# Fitting a minibinder to a winged helix protein

The surface covered by this binder was made mostly of loops, bordered by parts of the neighbouring strands and a helix. It mixed nonpolar leucines and prolines with charged and polar side chains, and it belonged to a winged helix DNA-binding protein from the Terrabacteria group.

Target sequence: MAHKMAHKNVTEEARTFGALLRLPYQKLQQQVYTQLAANGFEDIRPAHSNVFRYILPAGSRVTELAERAEMTKQSMAYLVNYLEEHGYVTQMADPLDGRAKLVQLTPRGVAVQQTALEFSQQVEDQLARHIGKQHMKQLRSLLELVVDNLDRLE

Starting binder, a helical design of 92 residues: SREKKKEILRRLQAYEQEVLDLVKGGEAGDEEKLNKVKEKMIELGKEVPPDEREAYLRWALVLIQFVREQPDDLEGIQDYMKAFNKYFAAQR

Modelled complex:
């Protein structure tokens, strides 16, 4: 653990754009999940964000979640089964195709999703106090512009 | 368009209120009344943009089933409605 913190990989040494996006993202995600654990969601880990992030309000099929999260169906099913066992999701027949199942958030799962959004904002505000609120606003605007143009990358 | 989606959402919210009135009045078990609201929601789906229509219909049918299975969970029903309304309003 501590040894990994002392060494940078090649992309981090090069300050590649990917590393500049990944390092802040990883830190923010870690903080959100630390706060979730401190607030009654001790059995939720960062990997479970792959479910909470992509699940639709009506529910989603495991295959749809796996595709969105860029995971295998088997890996996603493992996360979904864990969350179901812990009361964060449930599964039911898809009303549009009774042979398929939909994964849905329970009220407790909705609470995690909502709470994670609140903590994400708090961590962003904390970072803004360190780099300056105007710098954070500018950074957010540029990132939104990047996101809006991702489809142009071929 | 945004204006069309706002109109659809307004009509959806009126149907959601009909469901809530049935629940609050102890009439969630009245299949005839519940099915009438379900049919209105399905008909509204024809005006939902094609790429969002399937998600909307799944949501509407799951909502009706949730009301049937948990007719006393007013807070859960309301939370389920709020989650979809927020999601639908945010789509472009």

On the target, one loop stretch ran from Leu56 to Arg61 and another from Asp94 to Leu96. Met92, Leu102 and Gln104 lay in strands, and Glu64 in a helix.

Every structure and binding verdict here came from computation, with no experimental measurement behind it. Each mutant was built from and compared with the best design so far, called the reference. The first reference was the starting binder, which could not be placed reliably on the target.

Mutant 1. L61I in the binder's third helix, together with Y87M in its fourth, underperformed in silico. One edit moved a side-chain branch nearer the backbone, and the other exchanged an aromatic ring for a flexible chain. Neither design had a dependable position on the target, so contacts could not explain the result or separate the edits.

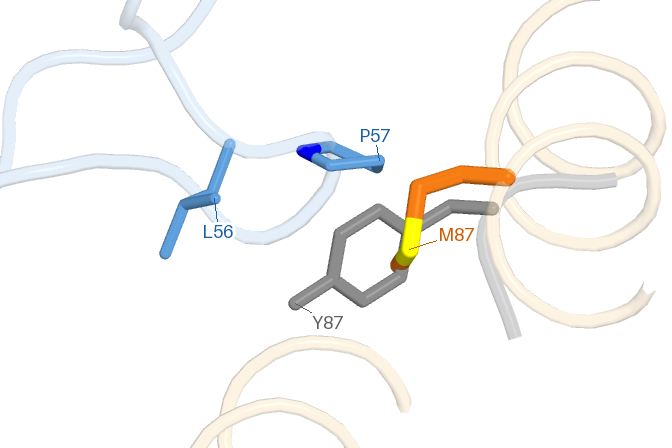
The Y87M edit is shown near target Leu56 and Pro57, with the old side chain gray, the new one orange and target residues blue. Throughout, dashed lines are the polar contacts of just the one model drawn; some don't hold up in repeat predictions, and the text doesn't count them.

Mutant 2. F84M, in helix 4, was predicted to be harmful. Methionine kept the position nonpolar but lacked phenylalanine's flat, rigid ring. That shape may have mattered, although the binding geometry remained too uncertain to say how.

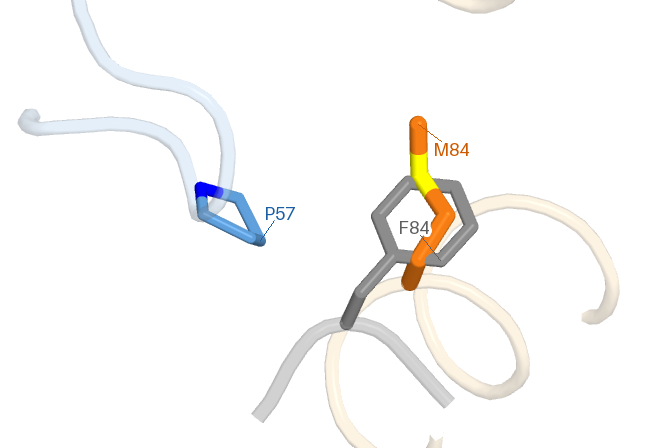
The F84M edit is shown beside target Pro57.

Mutant 3. Combining E54K in helix 3 with Y80L in helix 4 was predicted to be helpful. The binder now took up a defined position, with its Lys54 against target Leu96 and its Leu80 grazing target Pro57. Lys54 also sat near the target's Arg61, a pairing of positive charges that would ordinarily repel, so the charge reversal offered no simple explanation. Neither edit was tested alone, and both were carried into the new reference.

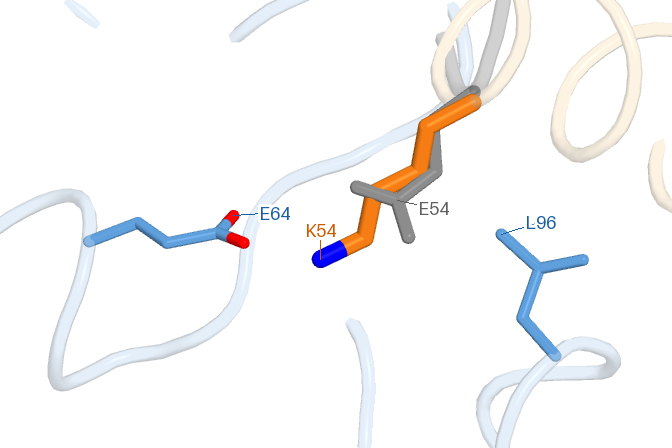
The E54K edit appears with target Glu64 and Leu96.

Mutant 4. With Y87S, the design was expected to be a much weaker binder. In the reference, Tyr87 on helix 4 lay against target Leu56 and Pro57. Small, polar serine probably could not cover that nonpolar patch, and the binder's placement became uncertain.

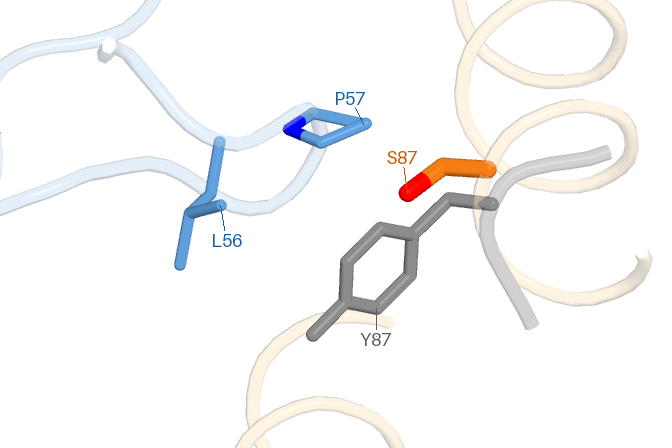
The Y87S edit is drawn next to target Leu56 and Pro57.

Mutant 5. The adjacent helix 3 edits R58N and W59D underperformed badly in silico. Binder Arg58 had formed salt bridges with target Glu64 and Asp94 and rested against Leu96 and Leu102, despite the like charge of the target's nearby Arg61. Binder Trp59 had leaned on target Ala58. Removing a positive charge and adding a negative one plausibly suited this acidic neighbourhood poorly, and no reliable complex emerged, but the pair left each edit's share unclear.

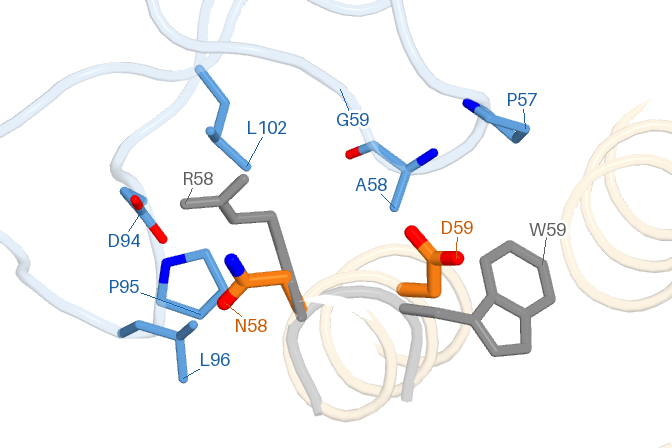
R58N and W59D are overlaid on the reference's pose, among target Pro57, Ala58, Asp94, Leu96 and Leu102.

Mutant 6. R58V alone was predicted to be very harmful. Short, neutral valine could not replace arginine's salt bridges to target Glu64 and Asp94, and the binder lost its defined position even with Trp59 intact.

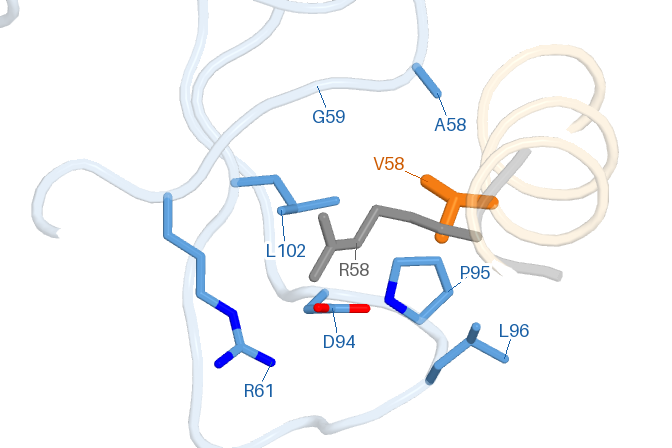
The R58V edit is shown with target Arg61, Asp94, Leu96 and Leu102.

Mutant 7. R58I also fell far below the reference in silico. Isoleucine offered more nonpolar surface than valine for target Leu96 and Leu102, which arginine had touched, yet the complex was again uncertain. A slightly larger hydrophobic group apparently could not make up for the missing charge and reach.

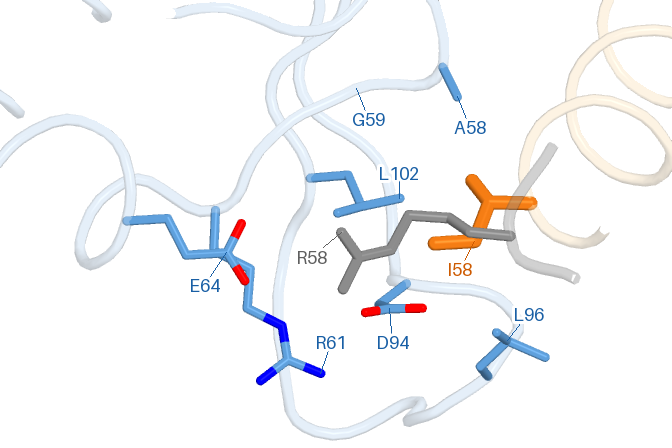
The R58I edit appears among target Arg61, Glu64, Asp94, Leu96 and Leu102.

Mutant 8. R58M was expected to give a far weaker binder. Methionine resembles arginine's long, flexible stem but has no charged tip to offer target Glu64 and Asp94. Its failure to hold the binder in place suggested that length and flexibility were not enough.

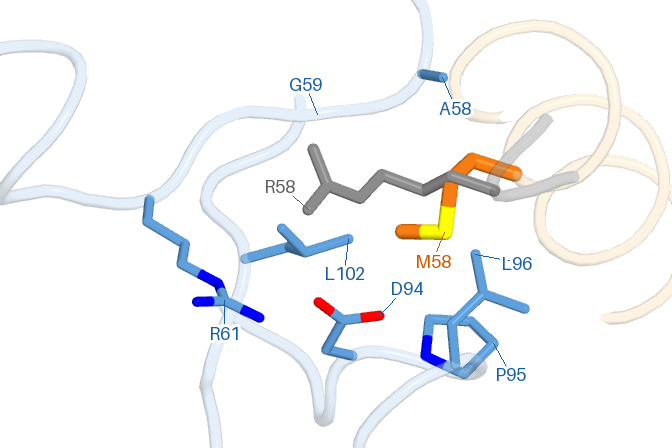
The R58M edit is drawn with target Arg61, Asp94, Leu96 and Leu102.

Mutant 9. Y87G, back in helix 4, was predicted to be strongly harmful. Glycine removed the side chain that had covered target Leu56 and Pro57, and no trustworthy placement remained. It may also have loosened the helix, but the similar result with serine pointed to lost packing as the shared cause.

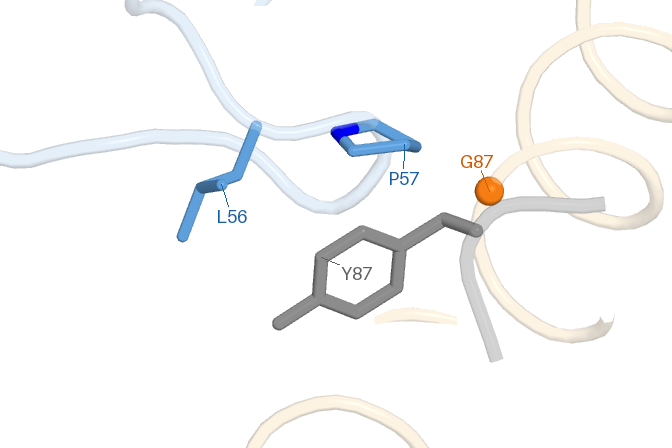
The Y87G edit is shown beside target Leu56 and Pro57.

Mutant 10. A83F, a turn earlier on the same helix, underperformed in silico. Binder Ala83 had sat against target Pro57, and phenylalanine kept that contact while reaching target Leu105 and Gln113. The added contacts did not explain the decline, though the ring may have been an awkward fit where a methyl group sufficed.

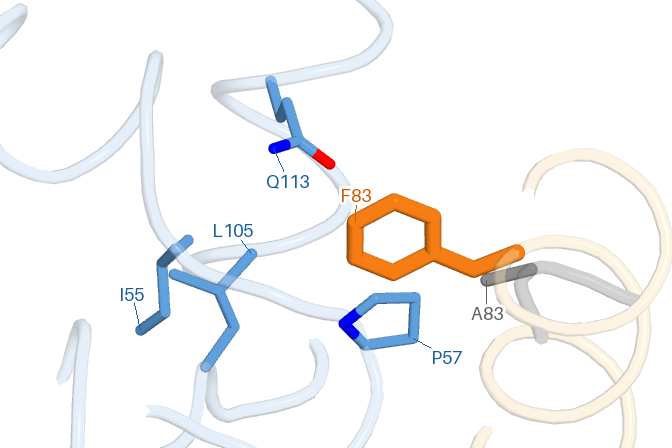
The A83F edit appears with target Ile55, Pro57, Leu105 and Gln113.

Mutant 11. F66R, in helix 3, outperformed the reference by a wide margin in silico. Phe66 had made no consistent contact with the target, whereas Arg66 brushed target Gln104. Elsewhere, binder Arg58 gained contact with target Pro95, and binder Phe84 lost contact with target Pro57. A polar side chain may have suited this edge of the interface better than a hydrophobic ring, but such modest contact changes did not fully account for the gain. This mutant became the reference.

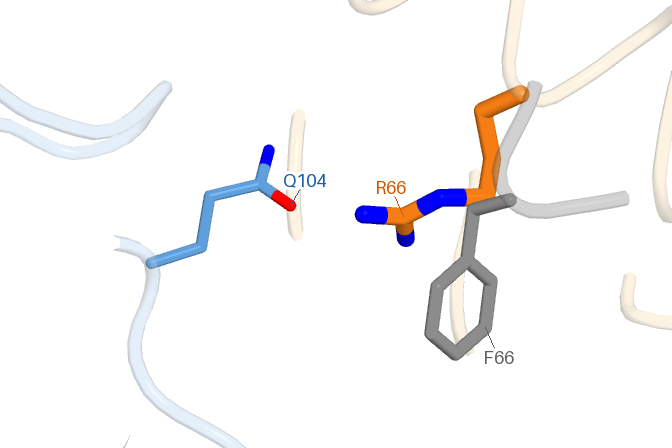
The F66R edit is drawn near target Gln104.

Mutant 12. R58A was expected to weaken binding greatly. Trimming the side chain to a methyl group removed the atoms that had paired with target Glu64 and Asp94 and met Pro95, Leu96 and Leu102. Even with Arg66 present, the binder had no dependable position.

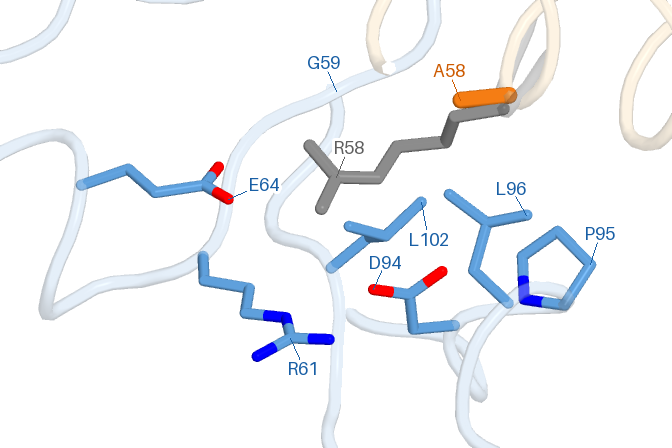
R58A is overlaid on the reference's pose, with target Glu64, Asp94, Pro95, Leu96 and Leu102.

Mutant 13. R58H underperformed severely in silico. This time the complex stayed defined, with His58 hydrogen bonding to target Asp94 and lying against it and Leu96. However, the salt bridges were gone, as was this position's contact with target Pro95 and Leu102. Binder Leu61 picked up target Leu96, while binder Val62 and Ala83 lost target Pro95 and Pro57, respectively. A hydrogen bond from a shorter, mostly neutral side chain seemed a poor substitute for arginine's charge pairing.

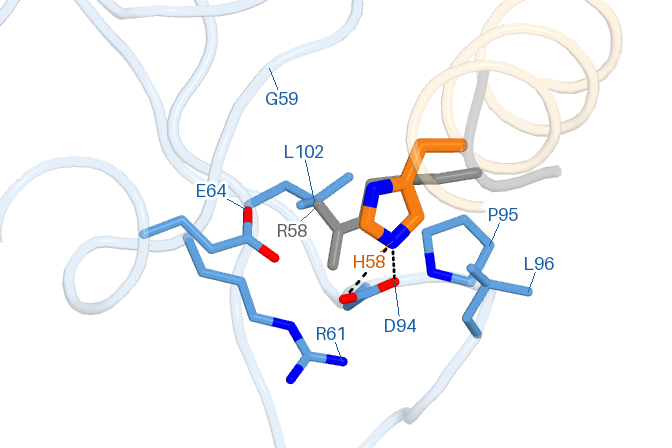
The R58H edit is shown among target Glu64, Asp94, Pro95, Leu96 and Leu102.

Mutant 14. R58F was predicted to be highly harmful. Phenylalanine supplied bulk that might have suited the target leucines beside Arg58, but no charge for the acidic residues. The binder's placement was again unresolved, suggesting that size could not stand in for the salt bridges.

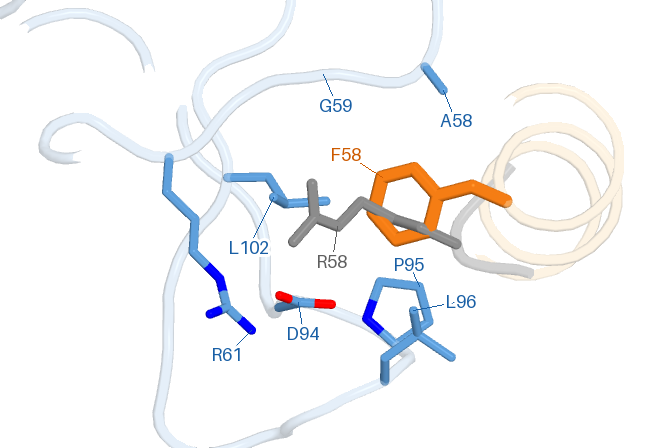
The R58F edit appears with target Arg61, Asp94, Pro95, Leu96 and Leu102.

Mutant 15. With W59F in helix 3, the design was expected to be a stronger binder. Tryptophan had rested on target Ala58, which the smaller phenylalanine only skimmed. Binder Lys54 was no longer close to target Arg61, and binder Arg58 gave up its contact with target Pro95. The smaller ring may have let the helix settle with less charge repulsion. The edit was kept in the new reference.

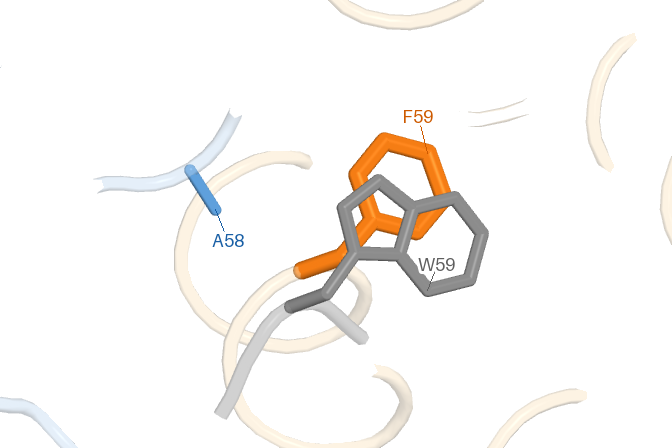
The W59F edit is drawn beside target Ala58.

Mutant 16. R58E in helix 3, paired with A83Y in helix 4, greatly underperformed in silico. Glutamate put a negative charge where arginine had paired with target Glu64 and Asp94, while tyrosine added a large ring where alanine had met target Pro57. No reliable complex formed in the model. Repulsion and crowding were both plausible, and their effects could not be separated.

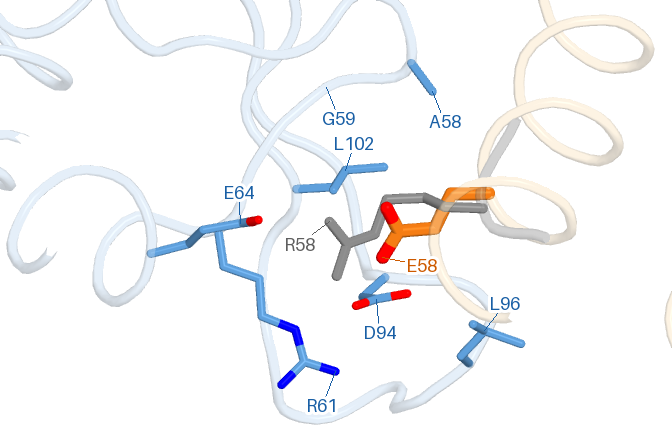
The R58E edit is shown with target Arg61, Glu64, Asp94 and Leu102.

Mutant 17. R58L and V62L, a turn apart on helix 3, were together predicted to be very harmful. Leu58 could not form arginine's salt bridges, and Leu62 enlarged a valine that had nestled against target Ala58, Met92 and Pro95. The binder's position became uncertain. Given the earlier mutants, losing Arg58 could have been enough, so the result said little about V62L.

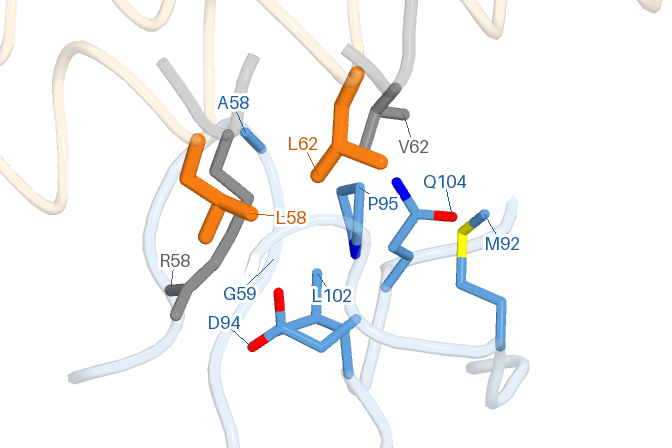
R58L and V62L appear among target Ala58, Met92, Asp94, Pro95 and Leu102.

Mutant 18. R66E was expected to yield a weaker binder. Arginine's light touch on target Gln104 disappeared, and glutamate found no lasting partner. Since both glutamate and phenylalanine fared worse here, arginine's reach or positive charge probably mattered beyond polarity alone.

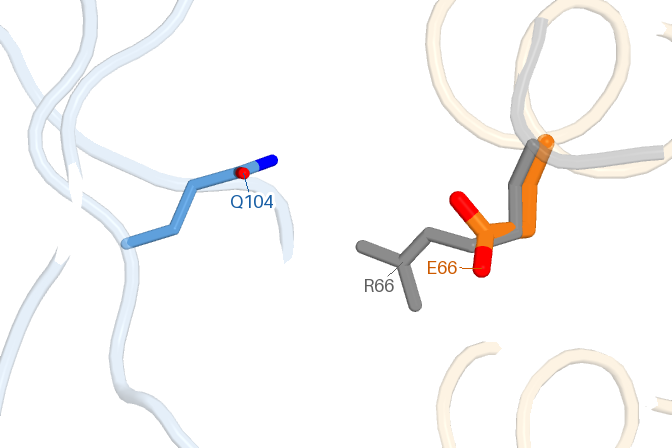
The R66E edit is drawn near target Gln104.

The best design overall was mutant 15, carrying E54K, W59F, F66R and Y80L. It far outperformed the starting binder in silico and had a confidently modelled interface.

Final sequence: SREKKKEILRRLQAYEQEVLDLVKGGEAGDEEKLNKVKEKMIELGKEVPPDERKAYLRFALVLIQRVREQPDDLEGIQDLMKAFNKYFAAQR

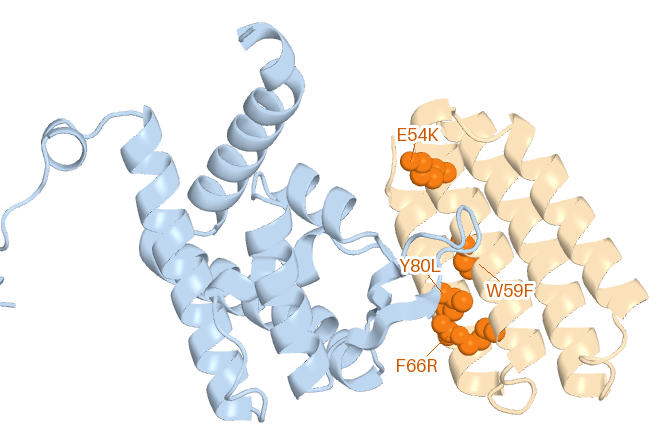
The whole final complex is shown with the target pale blue, the binder pale orange and the side chains that differ from the start as orange spheres.

Above all, the predictions favored arginine at binder position 58, where a long, positive side chain could pair with target Glu64 and Asp94 while lying against Leu102. Nonpolar contacts completed the interface. On helix 3, binder Leu61 met target Pro95, and binder Val62 met target Ala58, Met92 and Pro95, although neither position was varied alone. On helix 4, the predictions favored a small alanine at 83 against target Pro57 and a broad tyrosine ring at 87 over target Leu56 and Pro57.

Around that core, they preferred arginine at binder position 66, phenylalanine over tryptophan at 59, and Lys54 with Leu80 as a pair. The changes they disfavored were replacing Arg58 with any of the neutral or acidic residues tried, shrinking Tyr87, putting a bulky ring at 83 and making position 66 acidic.